Scientist: A glutamate in one of the target's loops sits against arginines from the antibody's heavy chain, with leucines close by on either side. The target is an AsnC family protein from Palleronia, or possibly one domain of it, and the binder is an antibody Fv.

Target: MMNCVFIHLRCRPGSTYRVADALALKELHSELYSTSGDWDLLMKVYIPEGQDVGRFINDNFLDIEDIERSLTTLTFKAF

Starting design: VH: EVQLQQSGAELVKPGASVKLSCTASGFDIFYHPIHWVKQRPEQGLEWIGRINPYRDIIRYDPKFQGKATITADTSSNSAYLQVSSLTSEDTAVYYCARLGSTGVGLAYWGQGTSVTVSS VL: DIQMTQTTSSLSASLGDRVTISCRASQDISDRLNWYQQKPDGTVKLLIYYASTLHSGVPSRFSGSGSGTDYSLTISNLEQEDVATYFCQQLTVNQVTFGGGTKLEIK

Backbone model:
């Protein structure tokens, strides 16, 4: 069973597509978009049930140097 | 410490199949795609494909479709490459590799497995 | 499919030299270019990723440059341990392609 989360990423100026390439090659995401506004990327991820969500995200996604900030939105129910 | 340990050298007959293993330590292959690379004697590197158990995705270079089969067993933390219908063109060293923490380069390589197809 | 071409298959140079190895992509690859060193014993190491970024632990005498279709690896102050074959590689989710390699020897 997997839990769905959304992860907003803010990248070092000029690095967004480099960060997107690195995330794409990890192939852990289900969806990845560039976005307008205060965030540069939006990533949808299914996380295995029983995982510490914060540790999982830190260990698998936030090791990329050019990621300056992230915001994880948990979900509870899909309609 | 990230390590990829490959199975030992193989001497095989034409027409047979061989299955090579790549066992990971220091990380979980469920979260890190394993790539396979072929190198014929005195020649360059050729990408064969990769497996991503997390997304259940297997990708092959078109040249290896039908020739190579990549599998994984997450319980043993191992990936496998099977090469079928062996010919002299399959005599090569086969490497497994994983992306580094930067995510855009293959930073971790196994030691390679030599396969010799004897006529 | 994208082709990666290293037109120089072998190169001979002296200790202390500055050596440049070229790699050309058949179309724009937007810096998605890595460089690898393969020692004579078969050991493969990542040197440069994303065209110009030095991988951790790689000596600073190695550098990468270029953009678009044309890329280069430069070794300043050549040392004996640099005897190896050097491969460029385009790496994306959809395609992974190595160049033919450039064998570097010390004369």
């Amino acid at each position: 069973m997997m839990n769905c989360v959304f992860i907003h990423l803010r990248c070092r100026p000029g690095s967004t597509y480099r960060v997107a390439d690195a995330l794409a090659l990890k192939e852990l995401h289900s969806e990845l978009y560039s976005t307008s506004g205060d965030w540069d990327l939006l990533m949808k991820v299914y996380i295995p049930e029983g995982q510490d969500v914060g540790r999982f995200i830190n260990d698998n996604f936030l090791d990329i140097e050019d990621i300056e900030r992230s915001l994880t939105t948990l979900t509870f129910k899909a309609f | 410490e990230v390590q990829l340990q490959q199975s030992g050298a193989e001497l095989v007959k034409p027409g047979a199949s061989v299955k090579l293993s790549c066992t990971a330590s220091g990380f979980d292959i469920f979260y890190h795609p394993i790539h396979w690379v072929k190198q014929r004697p005195e020649q360059g590197l050729e990408w064969i494909g990769r497996i991503n158990p997390y997304r259940d995705i297997i990708r092959y270079d078109p040249k290896f479709q039908g020739k190579a089969t990549i599998t994984a067993d997450t319980s043993s933390n191992s990936a496998y490459l099977q090469v079928s219908s062996l010919t002299s063109e399959d005599t090569a060293v086969y490497y497994c590799a994983r992306l580094g923490s930067t995510g855009v380069g293959l930073a971790y390589w196994g030691q390679g497995t030599s396969v010799t197809v004897s006529s | 499919d994208i082709q990666m071409t290293q037109t120089t298959s072998s190169l001979s140079a002296s200790l202390g030299d500055r050596v440049t190895i070229s790699c050309r992509a058949s179309q724009d690859i937007s810096d998605r270019l890595n460089w690898y060193q393969q020692k004579p014993d078969g050991t493969v190491k990542l040197l440069i990723y994303y065209a110009s970024t030095l991988h951790s632990g790689v000596p600073s005498r190695f550098s990468g440059s270029g953009s678009g279709t044309d890329y280069s690896l430069t070794i300043s102050n050549l040392e004996q341990e640099d005897v190896a074959t050097y491969f460029c590689q385009q790496l994306t989710v959809n395609q992974v392609t190595f160049g033919g390699g450039t064998k570097l020897e010390i004369k």

Colleague: The structures and the effects on binding are all computational predictions, not experimental measurements. Numbering runs sequentially along each chain. Binder residues carry HC or LC, for heavy or light chain, and unlabelled residues are the target's.

Scientist: HC Y54, in CDR-H2, rests against L28, P48 and F56 and hydrogen-bonds to the Y46 backbone. What is the expected effect of HC Y54F?

Colleague: It is expected to enhance binding, and it becomes the working design. The hydrogen bond goes but the packing stays. This greasy patch probably suits a ring with no hydroxyl to strip of water.

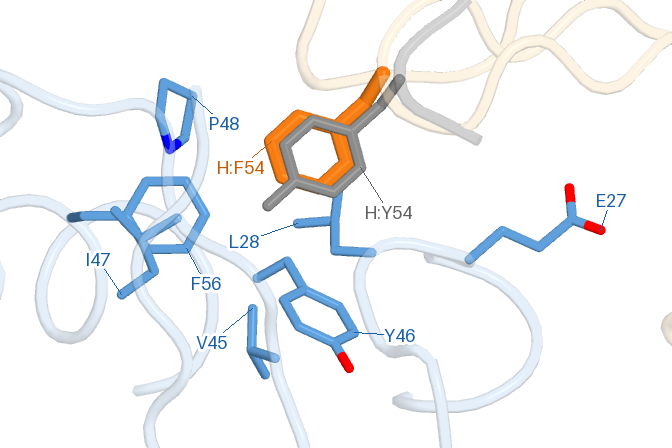
HC Y54F near L28, Y46, P48 and F56, with the old side chain gray, the new one orange and target residues blue. In every panel, a dashed line is a polar contact in that particular model; a bond that most other predictions lack is treated as absent in the text.

Scientist: HC Y31 hydrogen-bonds to Q51 and touches F56 and N60, while HC R55 touches L28 and bonds to the H29 backbone. How does HC Y31R/R55Q compare with the working design?

Colleague: It is predicted to bind worse. HC R31 leaves Q51 and F56 for a salt bridge with D59 and a bond to N60, and HC Q55 bonds to the L28 backbone instead. The new links apparently don't repay the old, though either mutation could be responsible.

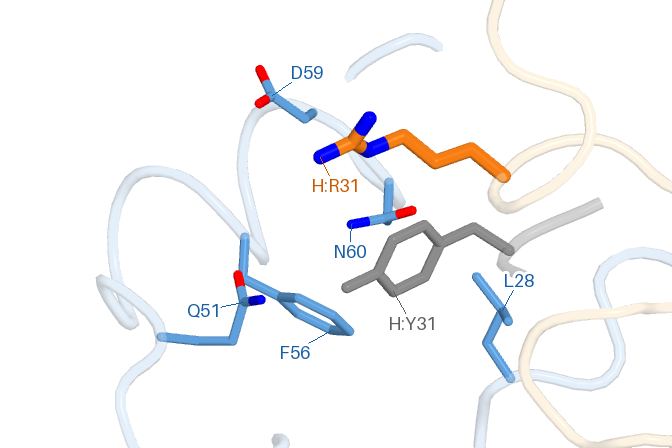
HC Y31R with Q51, F56, D59 and N60.

Scientist: LC Y50, in CDR-L2, lies against R18 and D21 and hydrogen-bonds to D21. Your best estimate for LC Y50W?

Colleague: It preserves binding, by this estimate, so we keep tyrosine. Tryptophan covers the same residues without the hydrogen bond, and R18 swaps its bond to LC T53 for a salt bridge with LC D31. The changes may cancel.

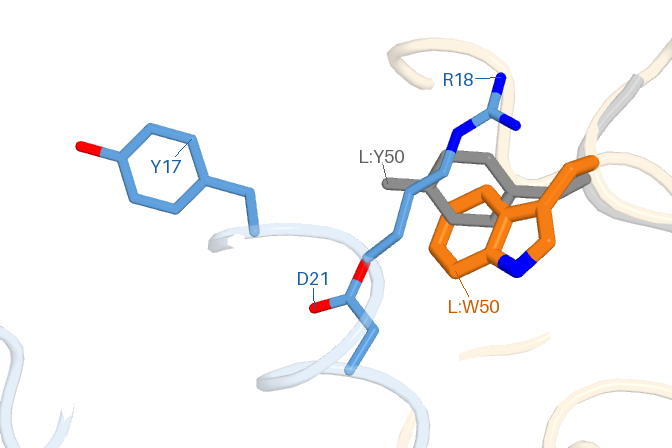
LC Y50W beside Y17, R18 and D21.

Scientist: HC F54 sits against L28, P48 and F56. Is HC F54L a stronger binder or a weaker one?

Colleague: A much weaker one, in the model. Leucine keeps only L28. Being hydrophobic seems insufficient without a ring's reach to P48 and F56.

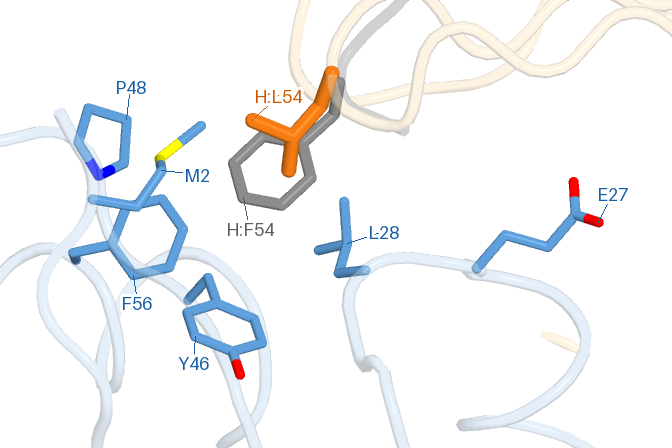
HC F54L with L28, P48 and F56.

Scientist: HC F54Y/T102S changes that same ring and a CDR-H3 threonine that grazes A22 and I64. What should we expect?

Colleague: Diminished binding is expected. Tyrosine regains the Y46 bond but loses P48, while serine stays peripheral. The earlier comparison of these rings makes the hydroxyl the likelier cause.

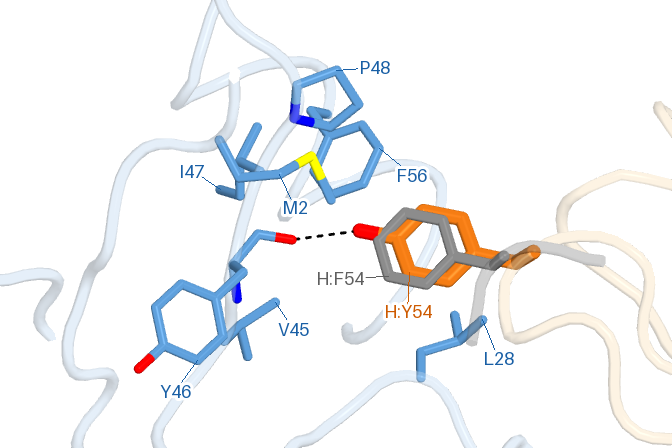
HC F54Y with L28, Y46, P48 and F56.

Scientist: LC R32 packs against D21 and forms a salt bridge with it, while LC Y50 contacts both D21 and R18. How does LC R32K/Y50H compare?

Colleague: Its predicted binding is worse. Lysine keeps the salt bridge without the packing, and histidine touches only R18. Thinner coverage of D21 may explain it, but I can't divide the blame.

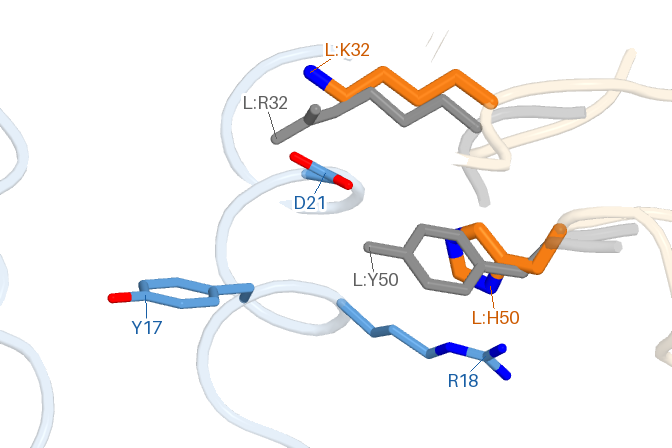
LC R32K/Y50H around Y17, R18 and D21.

Scientist: HC P33 only brushes L25, K26 and E27, and LC R32 pairs with D21. Would HC P33W with LC R32M strengthen, weaken or preserve binding?

Colleague: Weaken it greatly, by this estimate. Tryptophan bonds to the L25 and K26 backbones, and methionine touches D21 and L25 but forms no salt bridge. HC N52, HC R55 and HC L99 all lose contacts, so crowding may add to the cost of the missing charge.

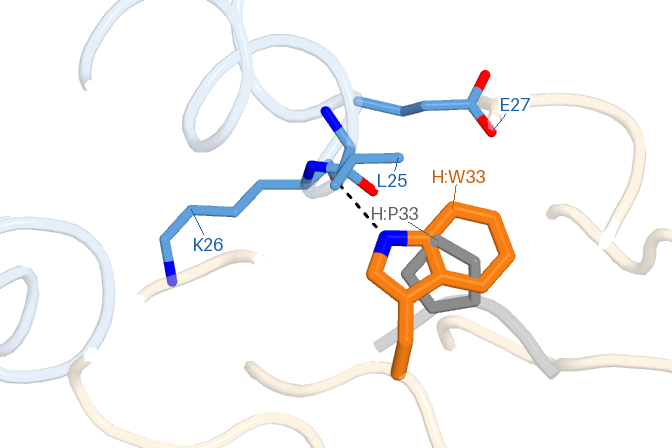
HC P33W against L25, K26 and E27.

Scientist: HC N52 hydrogen-bonds to the E27 backbone, and framework residue LC Y49 skims R18. Is HC N52D with LC Y49L stronger or weaker?

Colleague: Weaker, as modelled. LC L49 remains marginal, but HC D52 loses the bond and merely grazes K26, while HC Y31 and HC F54 shed contacts. Aspartate cannot donate a hydrogen bond as the amide can, and E27 may repel it, though neither mutation is isolated.

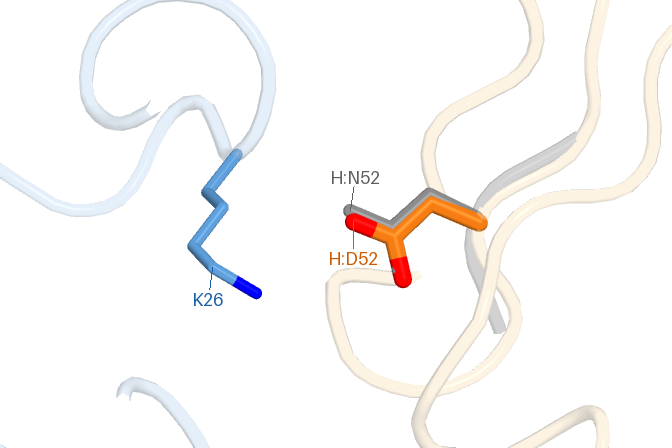
HC N52D near K26, with the old binder laid onto the new pose.

Scientist: Back at LC Y50, with its packing on R18 and its bond to D21, what is expected of LC Y50F?

Colleague: Essentially no effect is expected, and tyrosine stays. Phenylalanine still lies against both residues without the bond, suggesting that the ring matters more than its hydroxyl.

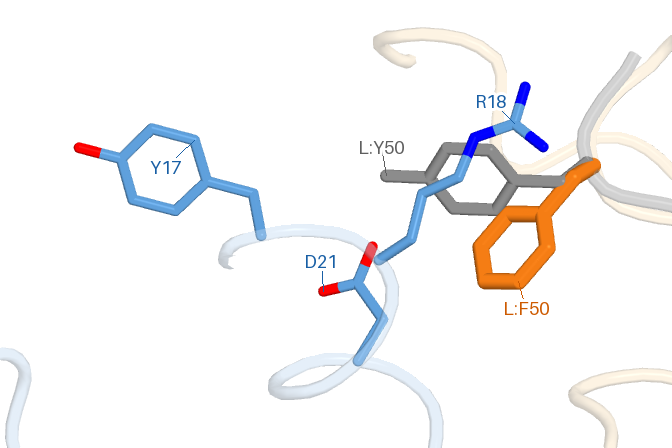
LC Y50F beside Y17, R18 and D21.

Scientist: HC I57 just reaches E27, and HC G103 lightly touches A22 and L25. How does HC I57V/G103K compare?

Colleague: It is computed to bind worse. Neither new residue makes steady contact, and HC R55 loses its packing on L28. Glycine may help CDR-H3 hold its shape, but the contacts say little about the cause.

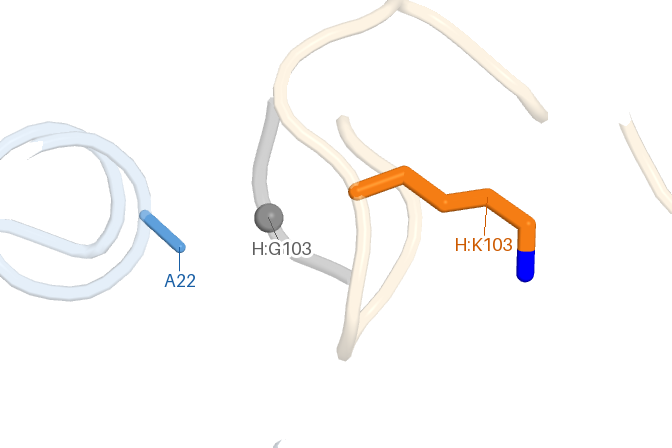
HC G103K near A22.

Scientist: HC V104 sits on the helix at D21, A22 and L25, and LC L91 also meets L25. Your estimate for HC V104L with LC L91M?

Colleague: It strengthens binding, by this estimate, and both mutations join the working design. HC L104 trades L25 for R18, while LC M91 keeps L25 covered. HC S101 gains a backbone bond to K26, although LC V93 leaves A24 and L25. The longer side chains may fit the helix better, but neither earns the credit alone.

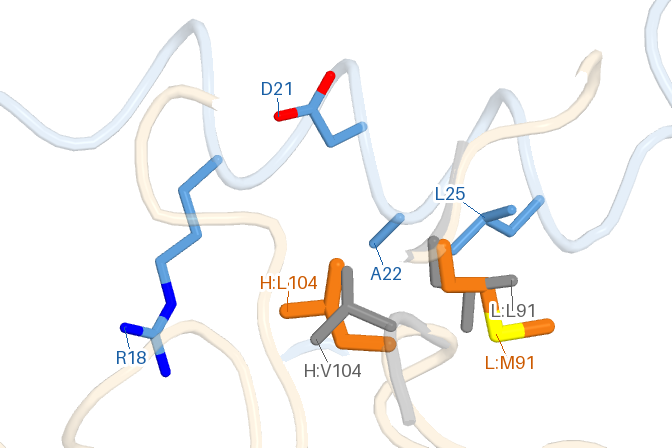
HC V104L and LC L91M along R18, D21, A22 and L25.

Scientist: HC H32, in CDR-H1, makes only glancing contact with N60. Is HC H32N stronger or weaker?

Colleague: Neither; it is predicted to bind equivalently, so histidine stays. Asparagine has no steady contact, and there was probably little to lose.

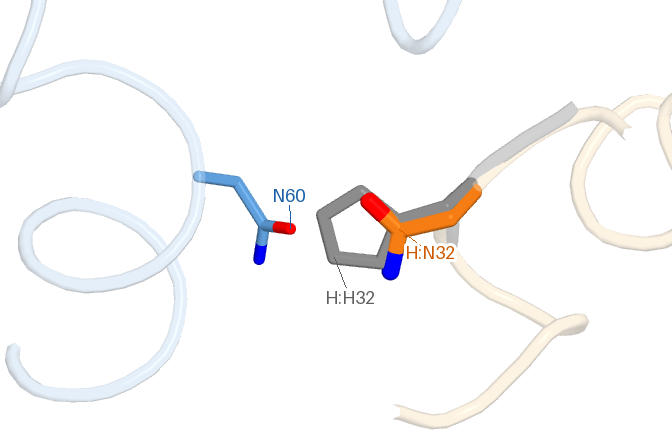
HC H32N near N60.

Scientist: LC Y49 skims R18, and LC Y50 spans R18 and D21. What effect is expected from LC Y49L/Y50K?

Colleague: It is expected to diminish binding. Leucine falls out of contact, and lysine touches only R18, a like charge, without pairing with D21. That fits a preference for a large ring at LC position 50, although leucine may contribute.

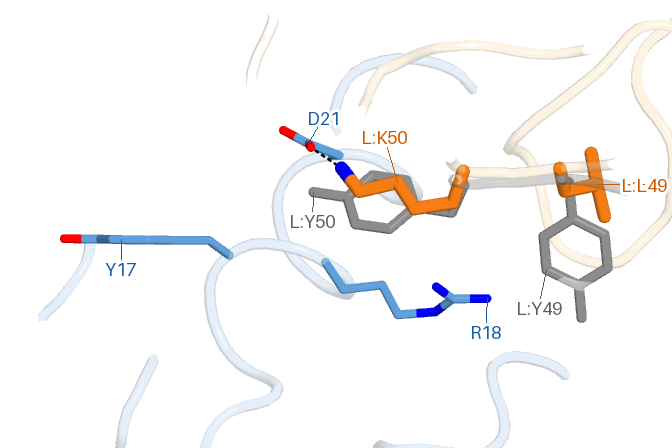
LC Y49L/Y50K near Y17, R18 and D21.

Scientist: HC Y31 bonds to Q51 and leans on F56. How does HC Y31R compare on its own?

Colleague: It binds worse, according to the prediction. Arginine keeps both contacts, so they don't explain the drop. Elsewhere HC F54 loses V45 and HC S101 loses D63, while LC V93 regains A24 and L25, hinting at a shifted fit.

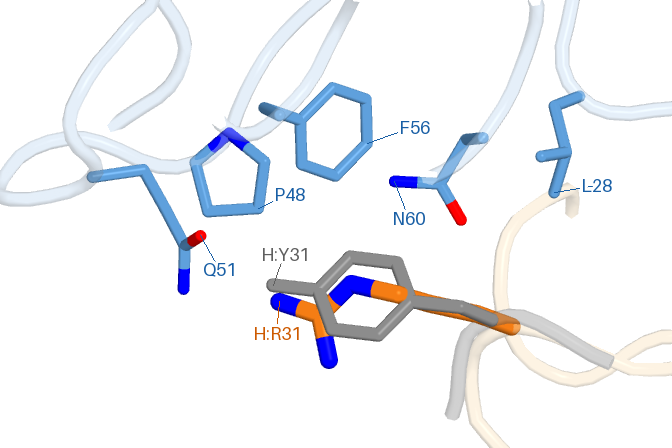
HC Y31R with P48, Q51, F56 and N60.

Scientist: HC G103 grazes A22, L25 and K26, and HC L104 covers R18, D21 and A22. Your estimate for HC G103R/L104K?

Colleague: It weakens binding sharply, by this estimate. Arginine finds a salt bridge with E65, but lysine lies against D21, A22 and L25 without forming one, and the contacts with V45 and D63 go. Burying that charge could be costly, as could losing glycine.

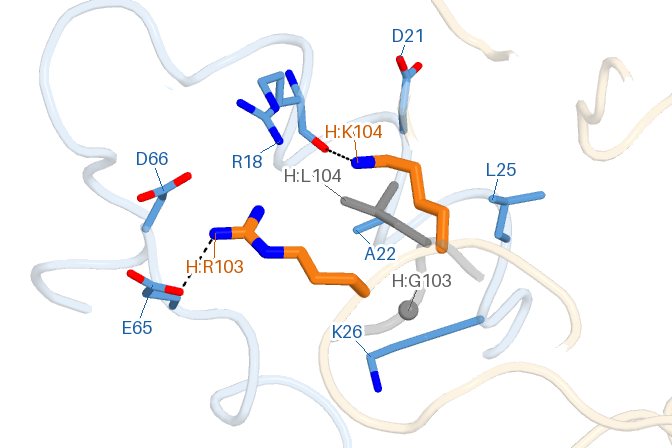
HC G103R/L104K among R18, D21, A22, L25 and E65.

Scientist: HC F54 now nestles among L28, V45, P48 and F56. Is HC F54R stronger or weaker?

Colleague: Far weaker, in the model. Arginine hydrogen-bonds to the backbones of E27, L28 and Y46, but packs only against L28. Polar bonds seem a poor substitute for filling this hydrophobic patch.

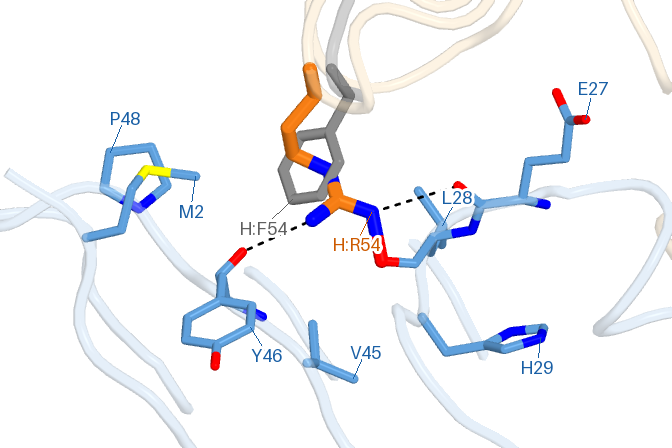
HC F54R with E27, L28, V45, Y46 and P48.

Scientist: LC T53 hydrogen-bonds to R18. What do you expect from LC T53S?

Colleague: No real effect is expected, and threonine stays. Serine makes the same bond, so the methyl group appears dispensable.

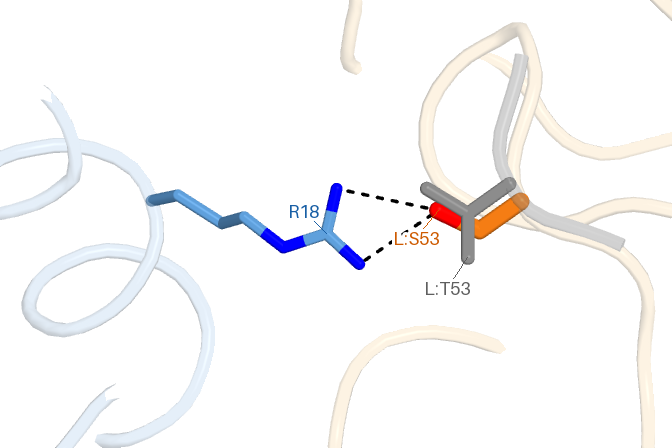
LC T53S beside R18.

Scientist: Which design is best overall?

Colleague: The one with HC Y54F/V104L and LC L91M. It is predicted to bind far better than the start, and its interface is modelled with confidence.

Final design: VH: EVQLQQSGAELVKPGASVKLSCTASGFDIFYHPIHWVKQRPEQGLEWIGRINPFRDIIRYDPKFQGKATITADTSSNSAYLQVSSLTSEDTAVYYCARLGSTGLGLAYWGQGTSVTVSS VL: DIQMTQTTSSLSASLGDRVTISCRASQDISDRLNWYQQKPDGTVKLLIYYASTLHSGVPSRFSGSGSGTDYSLTISNLEQEDVATYFCQQMTVNQVTFGGGTKLEIK

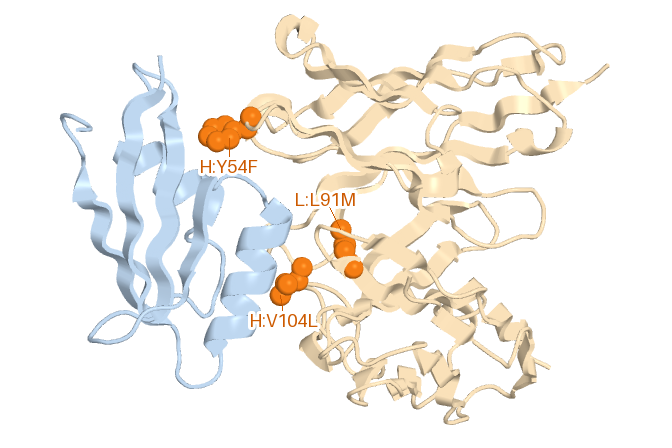
The final complex, with the target pale blue, the binder pale orange and the side chains that differ from the start as orange spheres.

Scientist: So what does this target want from a binder?

Colleague: Most clearly, the predictions favor phenylalanine at HC position 54, against L28, V45, P48 and F56, with HC Y31 beside it. On the helix from R18 to L25, they favor nonpolar HC L104 and LC M91 as a pair, plus a large aromatic at LC position 50 and a small hydroxyl side chain at LC position 53.

They also favor keeping the polar anchors: LC R32 at D21, HC N52 and HC R55 along the loop backbone, and HC R50 and HC R59 at E27. Those last two are never varied, and the others change only alongside another mutation.

The predictions argue against leucine or arginine at HC position 54 and arginine at HC position 31. On evidence from paired mutations, they also caution against bulk at HC position 33 and positive charges at HC positions 103 and 104. Here, new hydrogen bonds and salt bridges are not predicted to make up for lost packing.